# A nanobody against a Chitinophagaceae GyrI-like protein

The target was a GyrI-like small molecule binding domain-containing protein from Chitinophagaceae.

Target sequence: MNYKRIPYAKFLILPLIITISACNNAGDIKTNGKIKSDTVVKTAIKREEPAITKKAPVINITDTISIKQIVLCIKDSAKTSDRIANKLGQIYGVKLAAIIKKNKLKITGVPMAWYKSQKAPFFFEAGLPIDKKPARLPSGTSIKQIGQDSVVVAHFYGPYDLTGQAYTALQDWMKDHKKKAIQPPYEVYVDDPMDKNGKLKDPYKVRTDIIFTWR

Starting nanobody, numbered sequentially rather than by an antibody scheme: QVQLQESGGGLVQTGGSLRLSCKASGRDFGGYYMAWSRQAPGKQREFVASIRAIGDKAYYSGSVKGRFTVSRDNAKETVYLQMNDLKPEDSAVYYCAATNFLAARSSGGEYAYWGRGTQVTVSS

Computed backbone of the complex, before any changes:
């Protein structure tokens, strides 16, 4: 299966690019967080900020064998990339959380998503790893049993809207090693975007894994 | 897009309590990272508390830890800030803020959506 980049996940970040709070680097002291933190004013005689040129993400490619996981998933769709981000949050934080609690399951890992389409309307599955298979499948859910597959993984550190570079690197790796994908790629949101103090982190310290499964 | 509406502010004496609410409305609410910030006259807006999109882990600034509690009710699309043992230095406009699941992974520390604020005034 040949998945093009999921640039549409990047489009979910485009509204963030216009980040209304004006989180741009500025000033003689380019305090990247200071001017945009809570914004307003401040002595920012607005020195002309350089156009924000996002530095290259760090992408480390590793081939390995996936670890066994049981993942409780909800399938959904969205007409725009922007809606995908909102729906992921609702699925993880509201829908799956409630179902997991009701069925006395435990969350055992970080959020995951499978992207099945590359153009609108977008089809995807959002899931949370759980401790055991439920005896009955909760309504509106599916179970993915993953693991012990050959995978190539991009460990991605950078703003999420640059993930297309990781997809390109993975596609090139697959071509160079003559491997074919056997399922849609998935993303693992490894690092919490909040730091230990509950503030949003530097995105270049927030890891997302992007995974192609092959044979 | 989410729209945020704070309520529950007011005048209270030192040592008193208030409970702030932030009602969120809009499509696909749920899973937003939510925070409370405050701004006193002449000061920069400062972080007060935040709560995760997944689970219910909460975080507090040092100045409010042990006195304030943030919580959320996703079914009511509401975030709360219970403020106990209030002090004059807690007087400020309190703002609710939110960012979505993927935007949080791209931003350089800024929440995407902000409410209009609610005034809290603590008298001596």
């Amino acid at each position: 299966m040949n998945y093009k980049r999921i640039p549409y996940a990047k489009f979910l970040i485009l509204p963030l690019i216009i980040t209304i709070s004006a989180c741009n680097n500025a000033g003689d002291i380019k305090t990247n967080g200071k001017i945009k933190s809570d914004t307003v004013v401040k002595t920012a005689i607005k020195r002309e900020e350089p156009a924000i040129t996002k530095k290259a993400p760090v992408i480390n490619i590793t081939d390995t064998i996936s670890i066994k996981q049981i993942v409780l998933c909800i399938k959904d769709s969205a007409k725009t990339s922007d809606r995908i981000a909102n729906k992921l949050g609702q699925i993880y934080g509201v829908k799956l959380a409630a179902i997991i609690k009701k069925n006395k399951l435990k969350i055992t890992g970080v959020p995951m998503a499978w992207y099945k389409s590359q153009k609108a309307p977008f089809f995807f599955e959002a899931g949370l790893p759980i401790d055991k298979k439920p005896a009955r499948l909760p309504s509106g859910t599916s179970i993915k049993q993953i693991g012990q597959d050959s995978v190539v993984v991009a460990h991605f550190y950078g703003p999420y809207d640059l993930t297309g570079q990781a997809y390109t690197a993975l596609q090139d790796w697959m071509k160079d090693h003559k491997k074919k994908a056997i399922q849609p790629p998935y993303e693992v949101y490894v690092d919490d975007p909040m730091d230990k103090n509950g503030k949003l982190k530097d995105p270049y310290k927030v890891r997302t894994d992007i995974i192609f499964t092959w044979r | 897009q989410v729209q945020l509406q704070e309520s529950g502010g007011g005048l209270v004496q030192t040592g008193g309590s208030l409970r702030l609410s932030c009602k969120a409305s809009g499509r696909d609410f749920g899973g937003y990272y939510m925070a409370w910030s405050r701004q006193a006259p002449g000061k920069q807006r400062e972080f007060v508390a935040s709560i995760r999109a997944i689970g219910d882990k909460a975080y507090y600034s040092g100045s409010v830890k042990g006195r304030f509690t943030v919580s959320r009710d996703n079914a009511k699309e509401t975030v709360y800030l219970q403020m106990n043992d209030l002090k004059p230095e807690d007087s400020a406009v309190y703002y609710c803020a939110a960012t979505n699941f993927l935007a949080a992974r791209s931003s350089g520390g800024e929440y995407a959506y902000w409410g209009r604020g609610t005034q809290v005034t603590v008298s001596s």

All structures and outcomes described here came from computational modelling, and none was measured in an experiment.

## CDR2 beside the target's Gly198 loop

The first trial, Y59V in CDR2, left predicted binding about where it had been. The binder's Tyr59 had lain against Lys196, Asn197 and Gly198 in a target loop, and the shorter valine reached only the latter two. The nanobody settled differently, with its Ser50 losing a hydrogen bond to the backbone of target Gly198 and its Tyr111 gaining one. The aromatic ring thus seemed dispensable, but removing it brought no advantage, and the starting design remained the baseline.

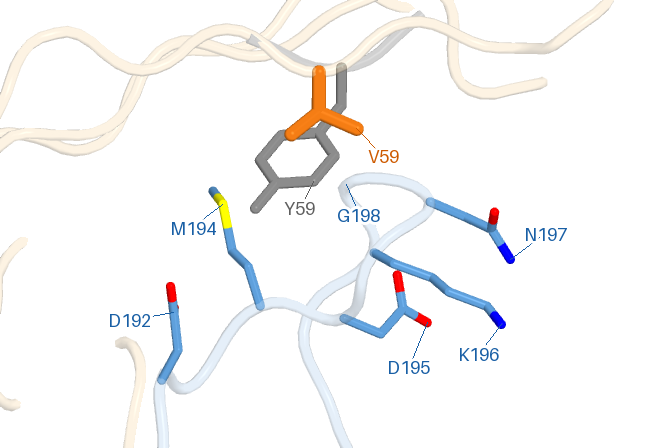
Y59V beside target Lys196, Asn197 and Gly198, with the old side chain in gray, the new one in orange and target residues in blue. These views use one predicted model apiece and draw its polar contacts as dashes; only those that persist from model to model count as bonds in the text.

## CDR3 and the surface around target Tyr189

With A103G, the nanobody was predicted to bind more tightly. Neither alanine nor glycine at this CDR3 position made a lasting contact with the target, so the effect was probably indirect. Glycine allows backbone angles that alanine disfavors, which may have eased the fit of the neighboring residues. As the binder shifted, its Ser50 came against target Met194 and its Asp28 left target Asn86. Its Arg27 also moved away from target Arg83, separating like charges. The contacts did not show which change mattered most. Gly103 was carried forward in the new baseline.

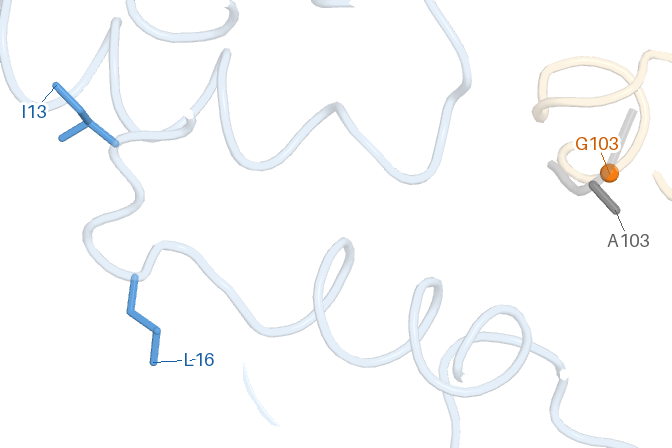
A103G in CDR3, shown with target Ile13 and Leu16.

R105F made no appreciable difference to predicted binding. The binder's Arg105 had rested against target Tyr189 and Pro193, hydrogen bonding to Thr208 and to the backbones of Asp191 and Arg207. Its own backbone was bonded to that of target Tyr160. In a somewhat altered pose, phenylalanine kept this main-chain link and the packing, gave up the other hydrogen bonds, and added contact with target Tyr160 and Val206. The extra nonpolar contact plausibly made up for the polar interactions lost. The baseline kept arginine.

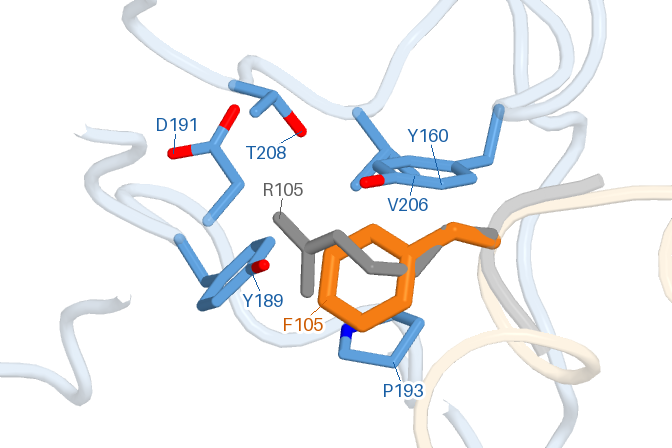
R105F among target Tyr160, Tyr189, Pro193 and Val206, with the old binder superimposed on the new pose.

The next trial, R105K, was predicted to bind more weakly than the baseline and was set aside. Lysine preserved the positive charge, the contacts with target Tyr189 and Pro193, and the hydrogen bonds to the Tyr160 and Asp191 backbones. It lost the bonds to Arg207 and Thr208, however, without picking up Val206 as phenylalanine had. Charge alone was apparently not enough. A small terminal amine offers neither the spread of hydrogen bond donors nor the flat surface of arginine's guanidinium group.

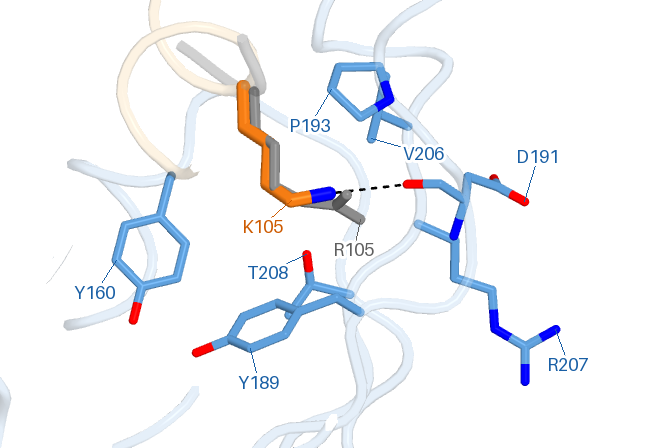
R105K with target Tyr189, Asp191, Pro193, Arg207 and Thr208.

After S107G, the nanobody was about as likely to bind as the baseline, by the model. The binder's Ser107 had only grazed target Pro203, and glycine made no persistent contact. The pose adjusted, gaining a hydrogen bond from binder Tyr32 to target Asn86 and losing one from the backbone of binder Phe29 to target Gln90. Extra flexibility at this peripheral CDR3 position seemed to offer little, and serine stayed.

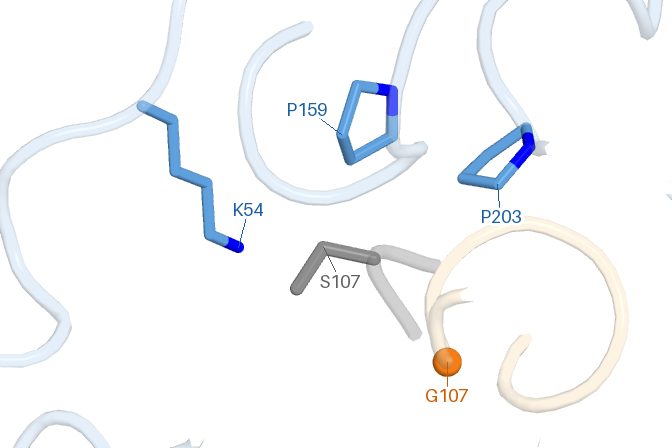
S107G near target Pro159 and Pro203.

Predicted affinity was essentially unchanged by R105Y. Tyrosine kept arginine's hydrogen bonds to the target's Tyr160 and Asp191 backbones and its contacts with Tyr189 and Pro193. Like lysine, it lost the bonds to Arg207 and Thr208, but like phenylalanine, it reached Val206. Together these variants suggested that the site accommodated a large, flat group, charged or neutral. Tyrosine was no improvement, so Arg105 remained.

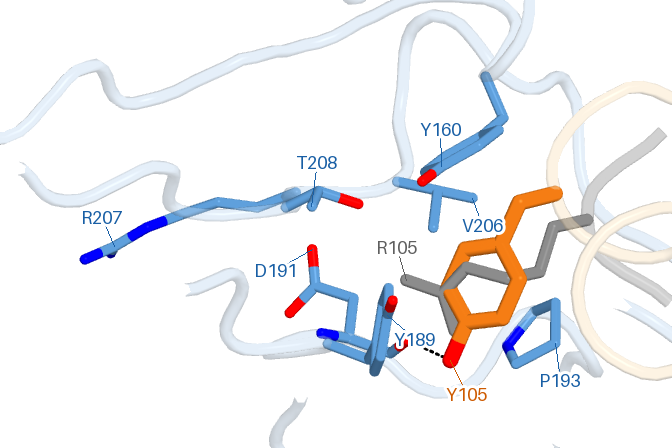
R105Y among target Tyr160, Tyr189, Asp191, Pro193 and Val206.

## CDR1 and CDR3 near target Asn86 and Pro193

G30S, in CDR1, neither strengthened nor weakened predicted binding. The binder's Gly30 had brushed Asn86 on a target helix, and serine made an equally faint contact with Gln90, one turn along. Nearby, binder Asp28 came against Gln90 while the Phe29 backbone lost its hydrogen bond to it. This stretch of CDR1 appeared able to exchange contacts along the helix at little cost. The edit was not kept.

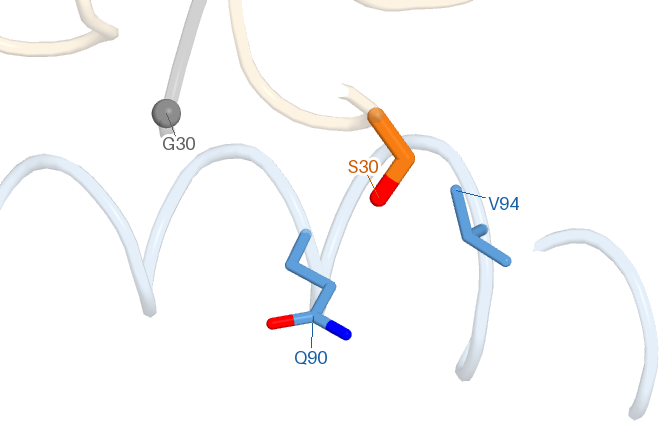
G30S near target Gln90 and Val94, with the old binder superimposed on the new pose.

A104N made the nanobody less likely to bind, by the model. The methyl group of binder Ala104 had sat against target Pro193, whereas asparagine found no stable partner. Its CDR3 neighbors suffered too: Leu102 lost contact with target Leu88, and Arg105 lost its main-chain hydrogen bond to target Tyr160. A larger, polar side chain probably fitted poorly against the proline ring and disturbed the loop on both sides. The baseline retained alanine.

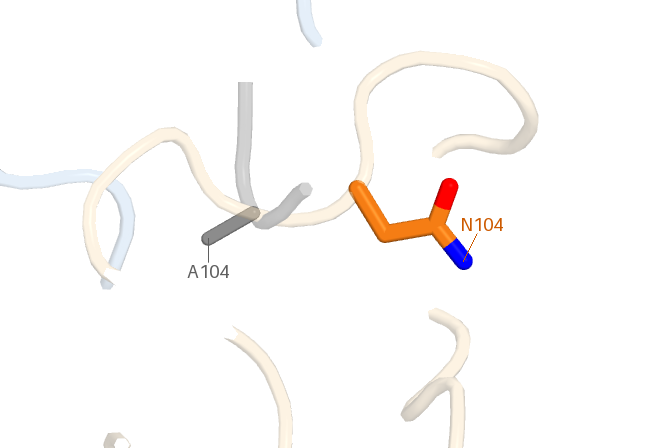
A104N, with the old binder superimposed on the new pose and no target residue near enough to be drawn.

For N100D, predicted binding was on a par with the baseline. Asn100, in the binder's CDR3, had contacted target Ala85 and Asn86 and hydrogen bonded to the latter. Aspartate, similar in shape but negatively charged, only skimmed those residues and lost the bond. Binder Tyr32 formed a hydrogen bond to Asn86, which may have compensated, although the original bond may simply have contributed little. Asparagine stayed in place.

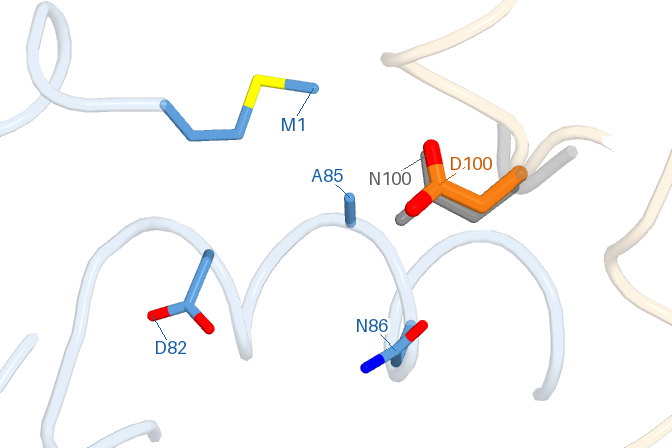
N100D beside target Asp82, Ala85 and Asn86.

## The target loop from Asp191 to Gly198

The S50Y design was predicted to bind more tightly than the baseline. Ser50, in the binder's CDR2, had touched target Met194 and hydrogen bonded to the Gly198 backbone. Tyrosine gave up that bond but stayed against Met194, where an aromatic ring is a good partner for the flexible, sulfur-containing side chain.

Contacts also changed further away. Binder Tyr32 gained target Tyr92, framework Asn74 gained target Gly93, and binder Thr99 met target Leu200 as Tyr111 left it. Binder Tyr59 lost contact with target Met194 and Gly198. The benefit may therefore have come from both the ring itself and a better fit against the helix. Tyr50 joined Gly103 in the baseline.

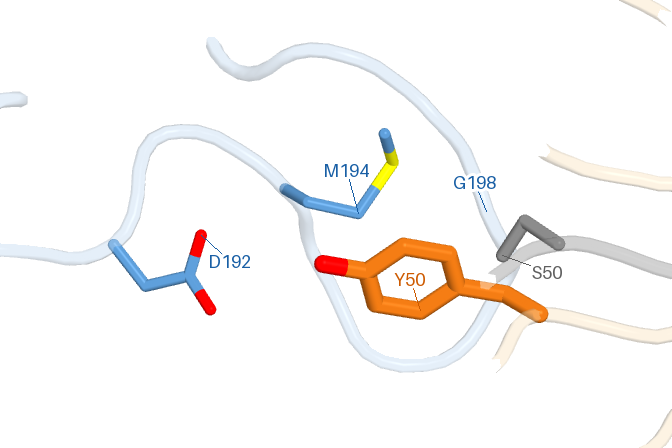
S50Y with target Asp192, Met194 and Gly198.

On this new baseline, R105V weakened predicted binding and was dropped. Valine touched only target Tyr160. Arginine's packing against Tyr189 and Pro193 disappeared along with all its hydrogen bonds, including the main-chain link that every earlier replacement had kept. Binder Tyr32 and Asn74 also lost contacts with the target helix. A short, branched side chain probably could not span the site, which suggested that the aromatic residues had been tolerated for their size and shape as well as their hydrophobicity.

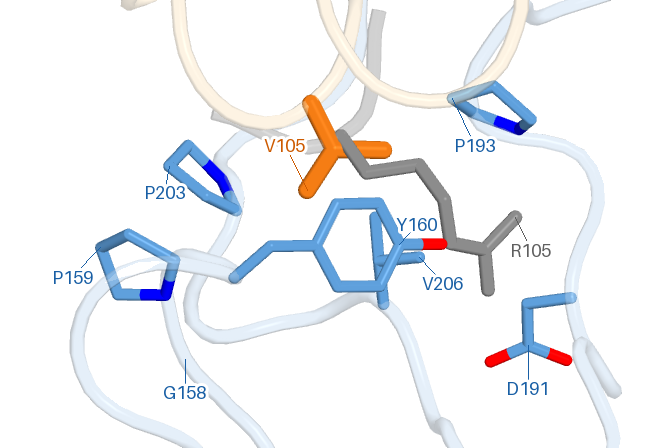
R105V with target Tyr160, Asp191, Pro193 and Val206.

Y59F was predicted to bind about as tightly as the baseline. By this stage the binder's Tyr59 contacted only target Lys196, and phenylalanine did the same, with no changes elsewhere. The hydroxyl seemed to add little, consistent with the earlier tolerance of valine here. Tyrosine was retained.

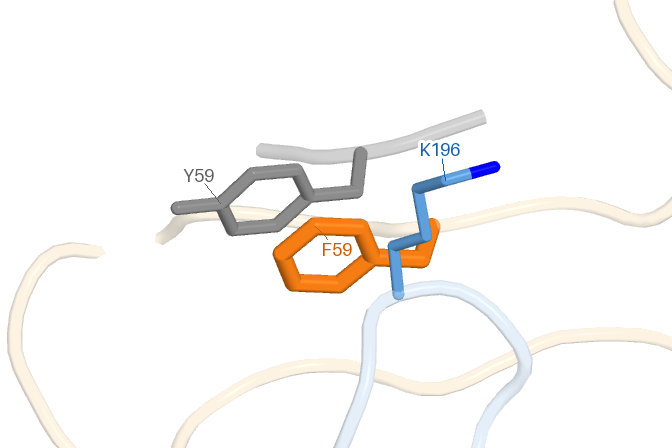
Y59F beside target Lys196.

By the model, Y33R in CDR1 lowered the likelihood of binding. The binder's Tyr33 had lain against target Pro193 and Met194. Arginine kept both contacts and added a salt bridge to target Asp192, but the nanobody moved: its Tyr32 lost target Gly89 and Tyr92, and its Asn100 lost the hydrogen bond to target Asn86. Asp192 was already paired with binder Arg52 in the baseline, so another positive partner may have been worth less than the ring and the helix contacts given up. Tyr33 stayed.

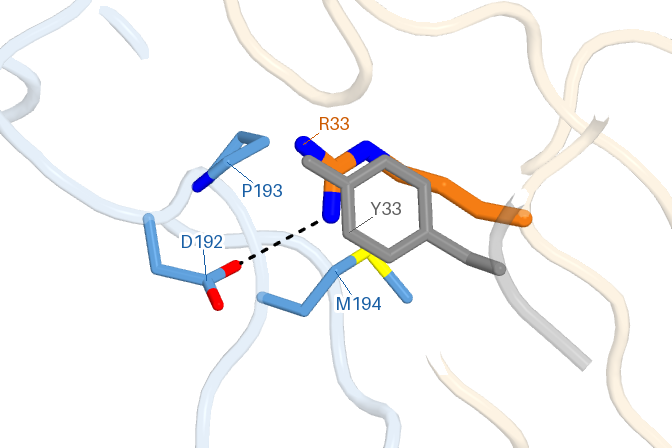
Y33R with target Asp192, Pro193 and Met194.

## Contacts around target Tyr92 and Tyr160

The trial of Y32F produced no clear change in predicted affinity. Tyr32, in the binder's CDR1, had covered Gly89, Tyr92 and Gly93 on the target helix, where the glycines leave room for a ring to approach the backbone. Phenylalanine kept Gly89 and Tyr92 and lost only Gly93. The ring presumably supplied most of the useful contact, and the baseline was left as it was.

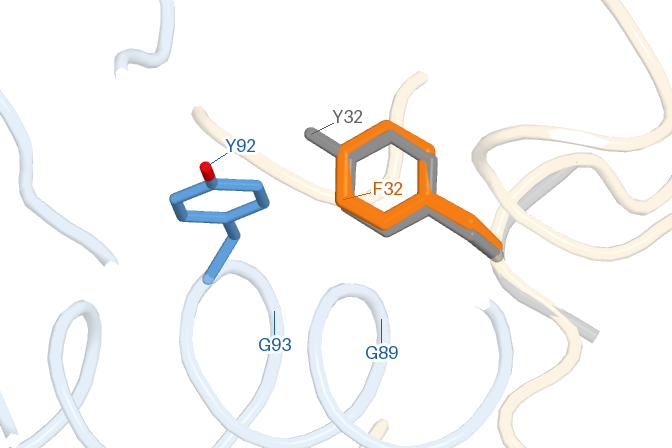
Y32F against target Gly89, Tyr92 and Gly93.

S106N left the nanobody no more or less likely to bind, by the model. Ser106 in CDR3 had made only glancing contacts with target Pro159, Tyr160, Asp161 and Pro203. Asparagine lay against Tyr160 and Asp161 and hydrogen bonded to their backbones, while binder Gly109 gained a main-chain bond to target Leu200. The added contacts did not account for the flat result, though polar groups must give up bonds to water to make new ones. The edit was not adopted.

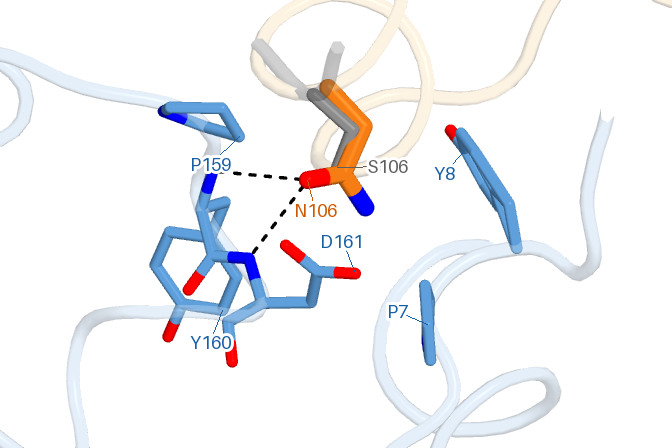
S106N near target Pro159, Tyr160 and Asp161, with the old binder superimposed on the new pose.

## The interface as a whole

The best design combined A103G and S50Y. It was predicted to bind far more tightly than the starting nanobody, and its interface was modelled with confidence.

Final sequence: QVQLQESGGGLVQTGGSLRLSCKASGRDFGGYYMAWSRQAPGKQREFVAYIRAIGDKAYYSGSVKGRFTVSRDNAKETVYLQMNDLKPEDSAVYYCAATNFLGARSSGGEYAYWGRGTQVTVSS

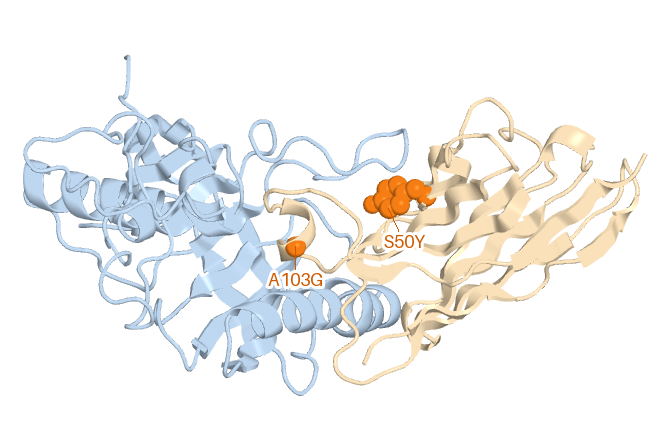
The final complex, with the target in pale blue, the binder in pale orange and the side chains that differ from the start as orange spheres.

The predictions favored a binder that engaged both the target helix around Leu88 and Tyr92 and the loop around Pro193 and Met194. In CDR3, binder Phe101 and Leu102 made nonpolar contacts with target Leu88 and Tyr189, though neither was varied. The same loop did best with glycine at 103, a small alanine at 104 against target Pro193, and a large, flat side chain at 105, whether arginine, phenylalanine or tyrosine.

Elsewhere on the binder, the predictions favored tyrosines at 33 and 50 against target Met194, and accepted either tyrosine or phenylalanine at 32 against the helix. Binder Asp28 and Arg52, also unvaried, formed salt bridges with target Arg83 and Asp192. Positions 30, 59, 100, 106 and 107 tolerated the edits tried without benefit. The choices to avoid, by the model, were lysine or valine at 105, asparagine at 104, and arginine at 33, even with the salt bridge it added.